# Fitting a nanobody to Immunity protein 53

The starting design is a nanobody that rests its CDR2 loop against the strands of Immunity protein 53, from Flavobacteriaceae, with further contacts from CDR1, CDR3 and the framework. However plausible they look, the structures and binding effects described here are computed predictions, not measurements.

Target sequence: MKIKWEPYNPEWIIEIAKEQIPEENEIIDNLKQCIKCFKESKAYYYFVYSENPNEPNSDWQFDENIILYSKENGEIVLDILKGKKIGGIEFLSRL

Starting nanobody: EVQVVESGGGLVQPGGSLRLSCAASGFTFPFGASYVGWYRQAPGNQHERVAIISRSNITIYPDSVKGRFTISRDNAKNTGYLQMNSLKSEDTAVYYCATTGPEDDDGDVEYWGQGTQVTVSS

Structure prediction before any mutation:
Amino acid sequence: MKIKWEPYNPEWIIEIAKEQIPEENEIIDNLKQCIKCFKESKAYYYFVYSENPNEPNSDWQFDENIILYSKENGEIVLDILKGKKIGGIEFLSRL
Amino acid sequence: EVQVVESGGGLVQPGGSLRLSCAASGFTFPFGASYVGWYRQAPGNQHERVAIISRSNITIYPDSVKGRFTISRDNAKNTGYLQMNSLKSEDTAVYYCATTGPEDDDGDVEYWGQGTQVTVSS
Repeated sequence: MKIKWEPYNPEWIIEIAKEQIPEENEIIDNLKQCIKCFKESKAYYYFVYSENPNEPNSDWQFDENIILYSKENGEIVLDILKGKKIGGIEFLSRL
Repeated sequence: EVQVVESGGGLVQPGGSLRLSCAASGFTFPFGASYVGWYRQAPGNQHERVAIISRSNITIYPDSVKGRFTISRDNAKNTGYLQMNSLKSEDTAVYYCATTGPEDDDGDVEYWGQGTQVTVSS
């Protein structure tokens, strides 16, 4: 699979996270780092990518997901990695 | 080539249960990188989406089947499932499985099976 990183503006995600999960300071701070994405599909963007997710040495180690609601982008899922890194975003309305 | 095949349909009495399977093969990407959808169509009607399991493992159901149907998948087997409980005559339809691949130009490619008939009748 050929990986194509492109610029991304995470501000809209940061705004809704501040409103809906204001207590998650580390997650909100880490969203600021989501300035590049790899669009796996119209419905899923990676902010961290690994060919071997969840394997012992993978950079992509799933911890939890968080569902947020957006007027413009609908219901979204943030995949949170160990260390509170932002692994990716799924746009449920685009399914 | 990518293939999707549904199985597990049949004739069942109201209140009964069936488990449908969706076997996928020929993908150039991991099965867990896609979502799986189950759709149904009765004669004279449009397709109705009855279950989705997303890449992030979020399940979505319309009110017509919520609480009665359960979608799941086994990524190691490249297989999706639809458990249908408390079946009603209104559930009679051809059931289709669909999935998409992650690596398309500007849009997703959907892969559909040929369908499996479910008939709920006394």

Residues are numbered sequentially along each chain, not by an antibody scheme. In CDR2, Arg55 forms a salt bridge with the target's Glu40 and lies against its Tyr44 and Tyr46. Ser54 and Ser56 hydrogen-bond to target Glu90, Ser56 also to Asp79, and Ile58 covers target Val77 and Leu92. The binder's Tyr35, Arg49 and Ile52 gather around the target's terminal Leu95, while Asp108 in CDR3 meets target Ser41 and Lys42.

## CDR3 and the flanks of the interface

What happens when the binder has leucine in place of Pro102, aspartate in place of Glu103 and glutamate in place of Asp108?

These CDR3 replacements are expected to help, and all three are carried forward. Where proline only grazes target Glu40, the longer leucine lies against Met1, Glu40 and Ser41, and the binder's Phe29 also reaches Met1. Asp103 has no lasting contact, and Glu108 stays against target Lys42 without the earlier hydrogen bond. Leucine's added packing is a plausible cause, though the trial does not isolate it.

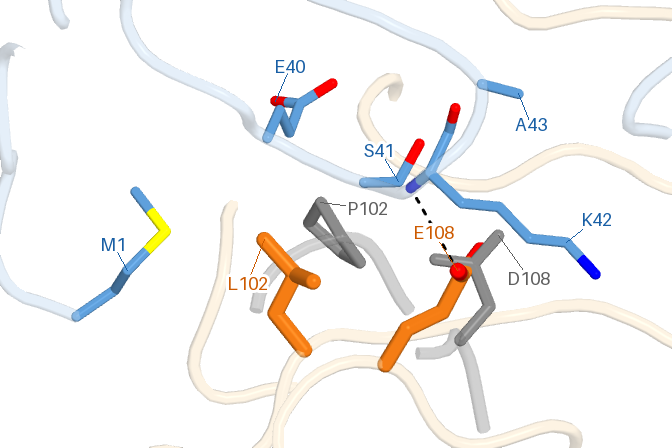
Leucine in place of Pro102 and glutamate in place of Asp108, with old side chains gray, new ones orange, and target residues including Met1, Glu40 and Lys42 blue. In every panel, a dashed line is a polar contact in that particular model; a bond that most other predictions lack is treated as absent in the text.

How does the design fare with leucine in place of Tyr35, proline in place of Ile58 and glutamate in place of Asp104?

The combination is expected to hurt badly. Ile58 covers target Val77 and Leu92 beforehand, while Tyr35 and Asp104 only skim the target. The variant cannot be placed reliably, so its contacts are unknown. Proline may disturb the backbone while uncovering that hydrophobic patch.

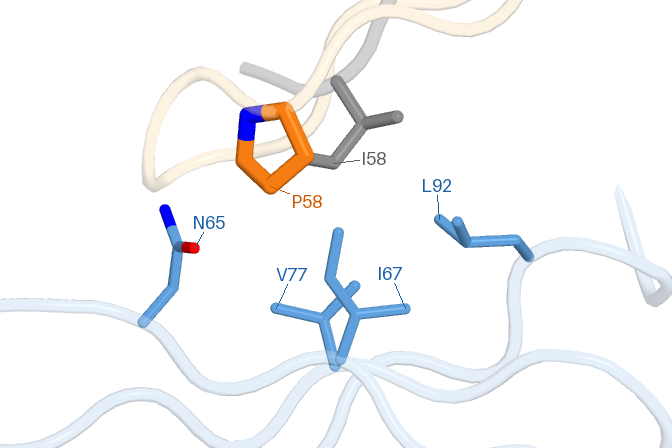
Proline in place of Ile58, beside target Ile67, Val77 and Leu92.

What about valine in place of Asp104 and tyrosine in place of Glu108?

This pair is also expected to hurt greatly, leaving no dependable binding position. Glu108 had rested on target Lys42, and Asp104 lay near Met1 and Lys2. Removing two acidic groups near lysines may cost electrostatic attraction, or tyrosine may be too bulky.

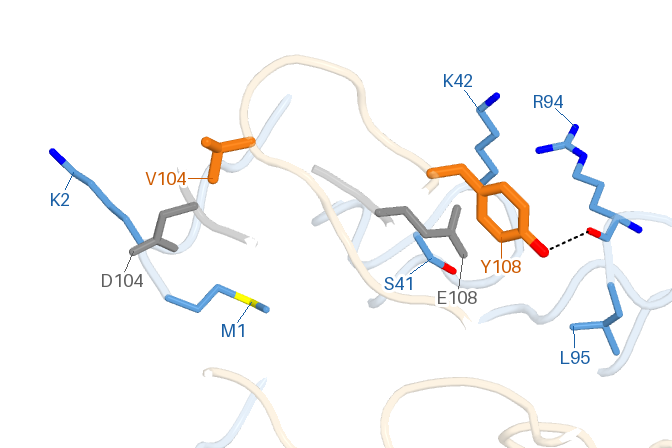
Valine in place of Asp104 and tyrosine in place of Glu108, with target Met1, Lys2 and Lys42.

## CDR1 and CDR2 across the strands

What comes of asparagine in place of Phe29 and histidine in place of Ala33, both in CDR1?

Little change is expected, and the best design so far stands. His33 hydrogen-bonds to target Tyr46 and lies against it and Pro53, but the small, polar Asn29 gives up phenylalanine's contact with Met1. Gains and losses may cancel.

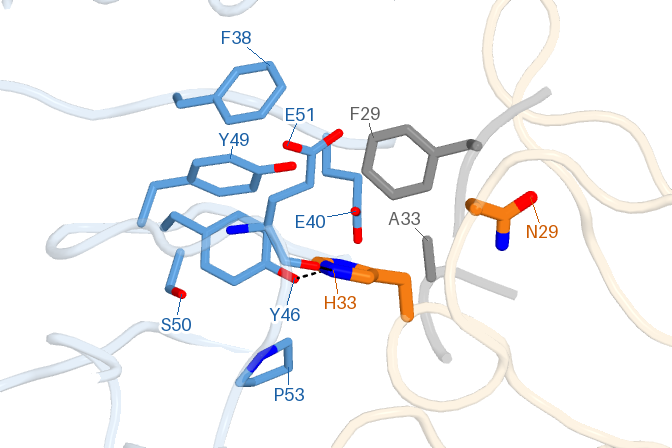
Asparagine in place of Phe29 and histidine in place of Ala33, near target Phe38, Tyr46 and Pro53.

How do valine in place of Phe29, tyrosine in place of Ser54 and threonine in place of Ile58 affect the design?

Together they are expected to hurt severely. They alter residues that touch target Met1, hydrogen-bond to Glu90 and cover Val77 and Leu92, and no trustworthy arrangement emerges. Tyrosine may crowd the serine's site, while threonine offers less hydrophobic surface than isoleucine.

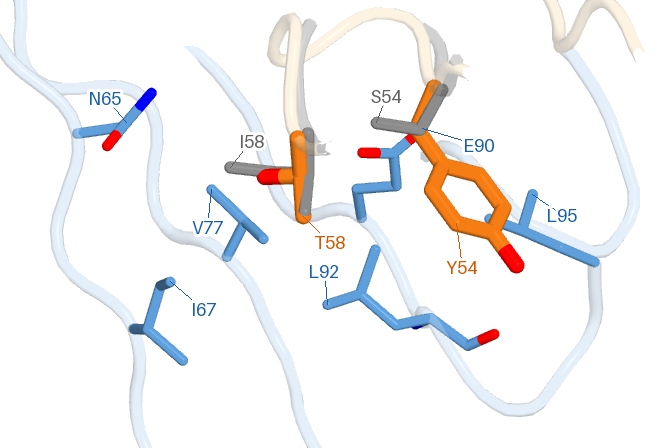
Tyrosine in place of Ser54 and threonine in place of Ile58, overlaid on the earlier pose near target Val77, Glu90 and Leu92.

What follows from serine in place of Ala33 and valine in place of Ile58?

These replacements are expected to hurt. Ser33, like alanine, only brushes target Glu40. Val58 still covers Val77 and Leu92 and adds Ile67, and the binder's Ile60 reaches Leu92, but Phe29 loses target Met1. Such mixed changes do not clearly explain the decline.

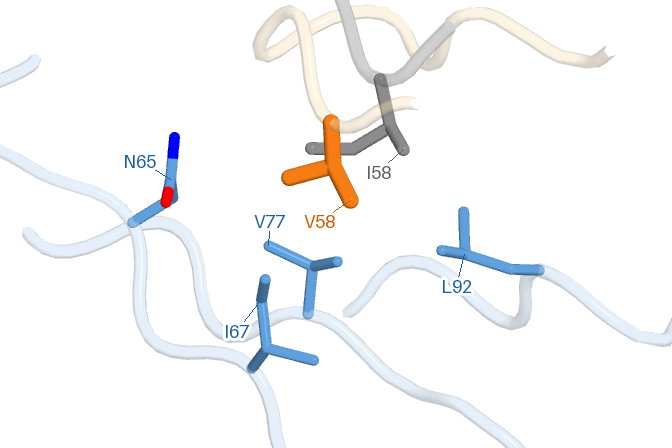
Valine in place of Ile58, with target Ile67, Val77 and Leu92.

And phenylalanine in place of Ala33, with glycine in place of Asn57?

Binding is expected to stay about the same, so neither is kept. Neither new residue holds a contact. Elsewhere the binder's Phe29 and Phe31 gain aromatic partners in target Phe38, Tyr46 and Tyr49, perhaps offset by Arg55 losing its hydrogen bond to Tyr46.

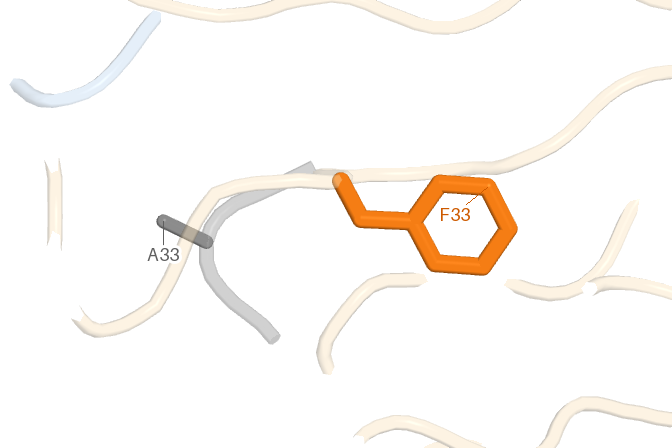
Phenylalanine in place of Ala33, with the old binder overlaid on the new pose.

## Around the target's Glu40, Asp79 and Glu90

What is the effect of glutamate in place of Arg55, glycine in place of Ser56 and leucine in place of Asp104?

The set is expected to hurt heavily, and the binder's position becomes uncertain. Arg55 had paired with target Glu40, and Ser56 had hydrogen-bonded to Asp79 and Glu90. Glutamate probably brings repulsion to this acidic surface, and glycine has no hydroxyl to offer it.

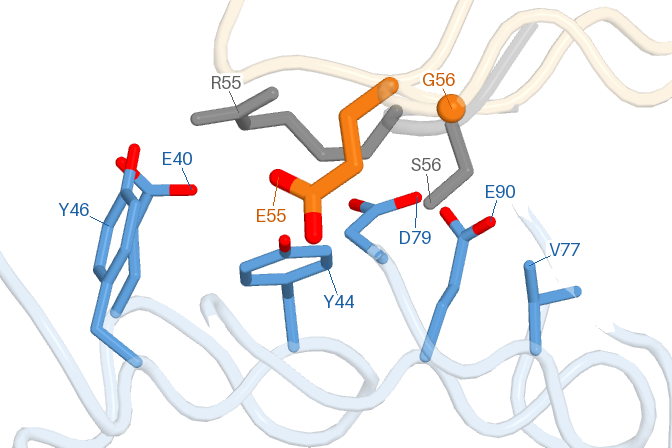
Glutamate in place of Arg55 and glycine in place of Ser56, overlaid on the earlier pose near target Glu40, Asp79 and Glu90.

What if the binder carries glutamate in place of Ile52 and tyrosine in place of Ser54?

That is expected to hurt a great deal. No reliable complex shows the new contacts, but Ile52 had lightly touched target Leu95 and Ser54 had hydrogen-bonded to Glu90. A negative charge near a leucine and a glutamate may be unwelcome, as may a large ring at the serine's site.

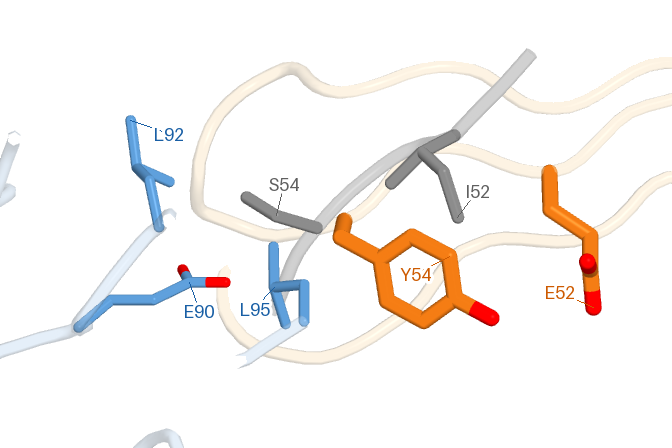
Glutamate in place of Ile52 and tyrosine in place of Ser54, beside target Glu90, Leu92 and Leu95.

How does tyrosine in place of Ser54 fare alongside histidine in place of Ser56?

Again the change is expected to hurt sharply, with no settled placement. Both serines had offered hydroxyls to target Glu90. Tyrosine and histidine can also donate hydrogen bonds, but their rings probably cannot fit so close to the strand.

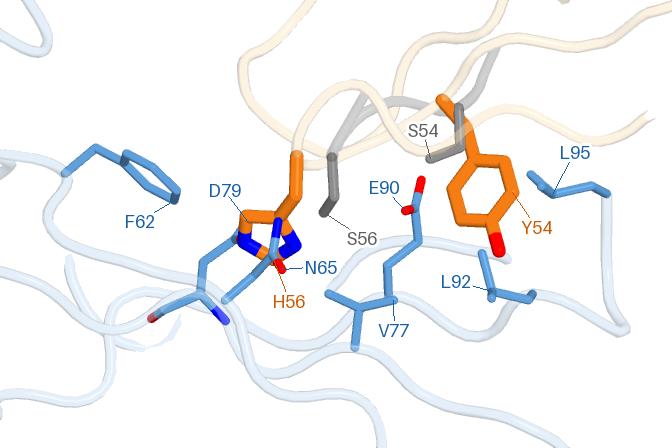
Tyrosine in place of Ser54 and histidine in place of Ser56, overlaid on the earlier pose near target Asp79 and Glu90.

What do phenylalanine in place of Ala33 and methionine in place of Ser34 do?

They are expected to make little difference and are not carried forward. Phe33 again finds no partner, while Met34 reaches target Glu40, which serine did not steadily touch. Added packing elsewhere, on target Glu51, Glu90 and Leu95, brings no clear predicted benefit either.

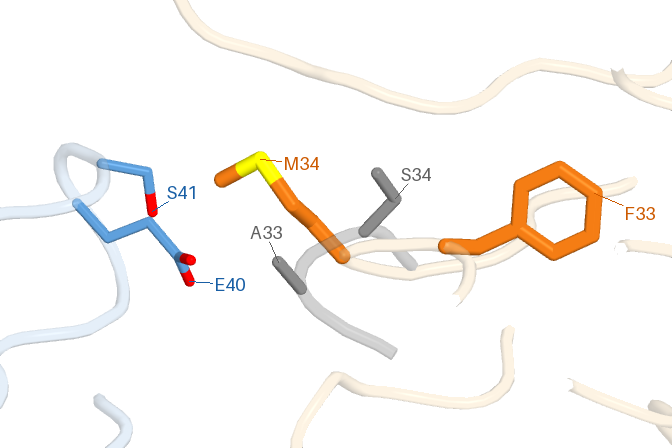
Phenylalanine in place of Ala33 and methionine in place of Ser34 near target Glu40 and Ser41, with the old binder overlaid on the new pose.

What results from glycine in place of Phe29, arginine in place of Ser56 and threonine in place of Glu108?

This trio is expected to hurt greatly and yields no credible pose. The old residues had engaged target Met1, the Asp79 and Glu90 pair, and Lys42. Arginine complements the acids in charge but may be too long for the serine's space, though the other replacements could share the blame.

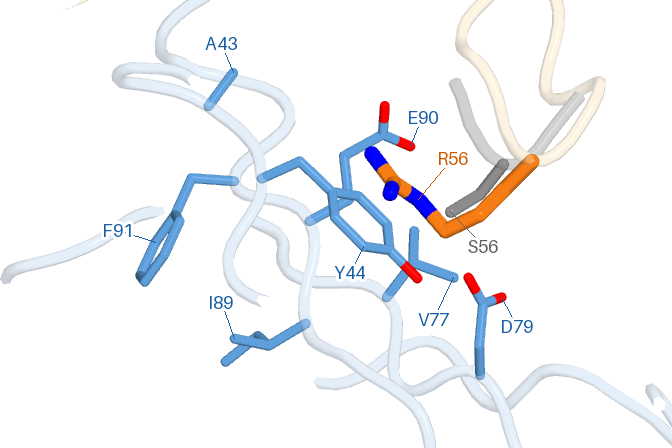
Arginine in place of Ser56, overlaid on the earlier pose among target Tyr44, Asp79 and Glu90.

## The three loops and the rim of the site

How does CDR3 respond to phenylalanine in place of Leu102 and asparagine in place of Asp104?

The pair is expected to hurt. Phe102 keeps target Met1 but loses leucine's contacts with Glu40 and Ser41, and Asn104 remains peripheral. A flat, rigid ring may follow this surface less well than a branched chain.

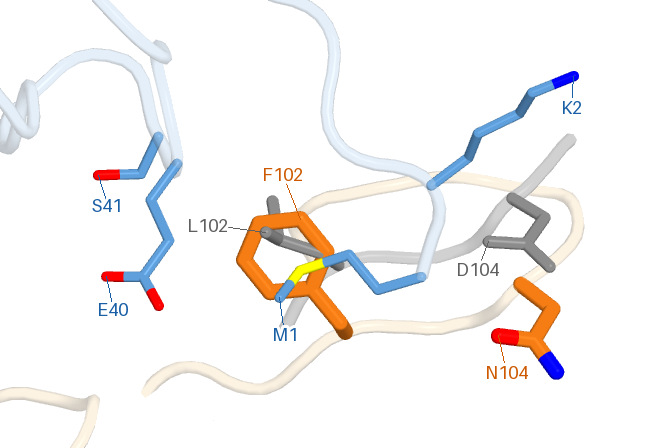
Phenylalanine in place of Leu102 and asparagine in place of Asp104, with target Met1, Glu40 and Ser41.

What about asparagine in place of Ala33 and tryptophan in place of Ile58?

These are expected to hurt severely, and the new contacts cannot be read with confidence. Ala33 had hardly met the target, whereas Ile58 sat on Val77 and Leu92. Since other trials accommodate large residues at position 33, tryptophan's bulk is the likelier cause.

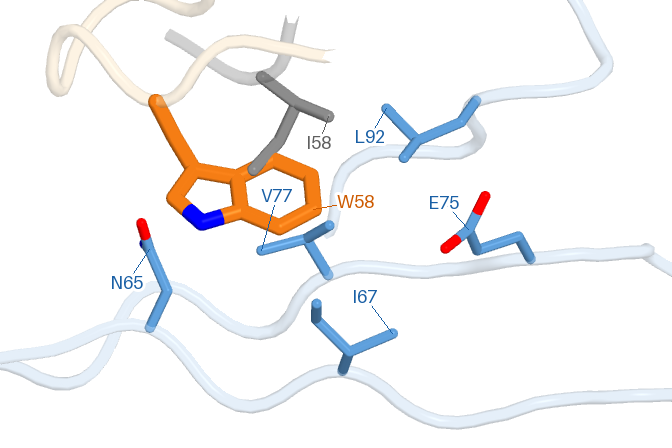
Tryptophan in place of Ile58, beside target Ile67, Val77 and Leu92.

What happens with glycine in place of Pro30 in CDR1 and serine in place of Thr100 in CDR3?

The two are expected to help, and both join the best design so far. Neither old residue had a stable contact, and the new ones only graze the target, Gly30 at Tyr49 and Ser100 at Ser41. These contacts explain little, although smaller residues may let the loops settle more comfortably.

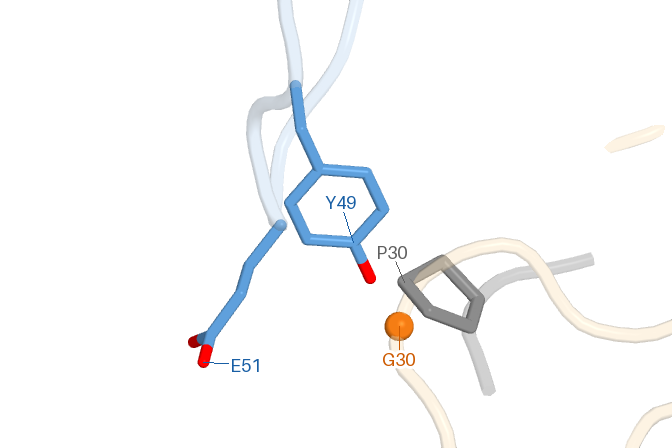
Glycine in place of Pro30 near target Tyr49 and Glu51, with the old binder overlaid on the new pose.

How does that design take arginine in place of Ser56 and tyrosine in place of Ile60?

This is expected to hurt badly, leaving the binder without a convincing position. Ile60 had only brushed target Leu95, but Ser56 had hydrogen-bonded to Asp79 and Glu90. A second such result with arginine suggests that fit matters more than charge here, though neither trial tests it alone.

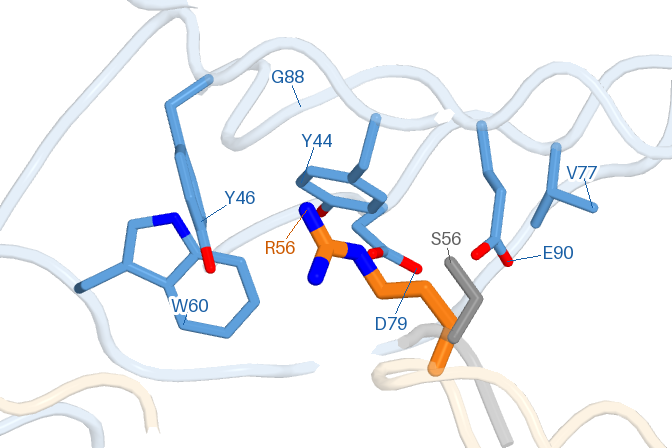
Arginine in place of Ser56, overlaid on the earlier pose near target Tyr46, Asp79 and Glu90.

What if two starting residues return, proline in place of Leu102 and aspartate in place of Glu108?

The reversal is expected to hurt. Leucine by now lies against target Met1, Phe38 and Glu40, and proline holds none of them. Asp108 preserves glutamate's contact with target Ser41 and its hydrogen bond to the Lys42 backbone, so position 102 probably matters more.

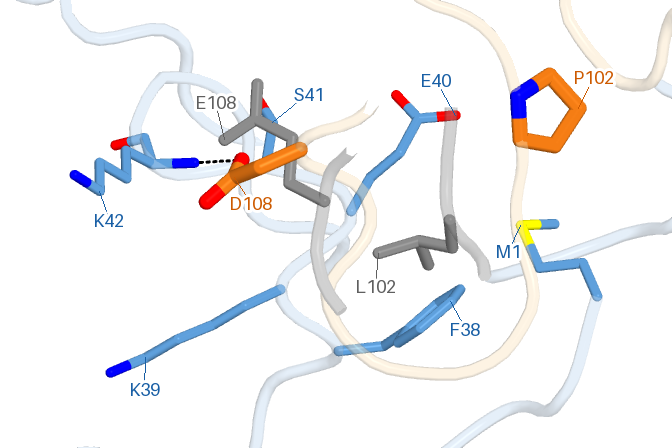
Proline in place of Leu102 and aspartate in place of Glu108, with target Met1, Phe38, Glu40 and Lys42.

What comes of proline in place of Ala33 and glycine in place of Asp106?

This pairing is expected to help, and both replacements are kept. Neither position steadily touches the target before or after, but the binder's Asp105 gains a backbone hydrogen bond to target Lys4. The effect may be indirect, with proline stiffening CDR1 or glycine letting CDR3 turn.

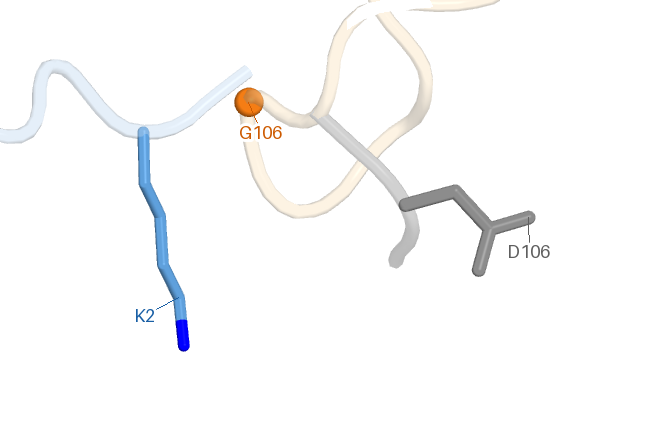
Glycine in place of Asp106 near target Lys2, with the old binder overlaid on the new pose.

## The whole interface

The best design overall carries Gly30, Pro33, Ser100, Leu102, Asp103, Gly106 and Glu108. It is predicted to bind far better than the start, and its interface is modelled with confidence.

Final nanobody: EVQVVESGGGLVQPGGSLRLSCAASGFTFGFGPSYVGWYRQAPGNQHERVAIISRSNITIYPDSVKGRFTISRDNAKNTGYLQMNSLKSEDTAVYYCATSGLDDDGGEVEYWGQGTQVTVSS

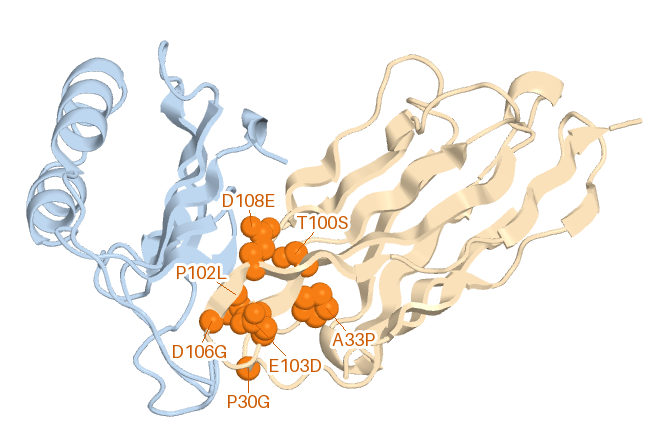
The final complex, with the target pale blue, the binder pale orange and side chains that differ from the start as orange spheres.

The predictions favor an intact CDR2 core: small hydroxyl side chains at 54 and 56 for target Glu90 and Asp79, arginine at 55 for Glu40, and isoleucine at 58 over Val77 and Leu92. Beside it, the binder's Ile52 and Arg49 hold target Leu95.

Around that core, they favor leucine at 102 against target Met1, Phe38 and Glu40, and an acidic residue at 108 by the Lys42 backbone. In the final model, the binder's Phe29 and Phe31 cover an aromatic patch including target Tyr46 and Tyr49, and Ser34 hydrogen-bonds to Glu40. The later gains come from paired replacements at positions with little direct contact, probably through loop shape.

The predictions disfavor bulky residues at 54 or 56, negative charge at 52 or 55, proline, threonine or tryptophan at 58, and proline or phenylalanine at 102. Because every trial combines replacements, each of these preferences remains an inference.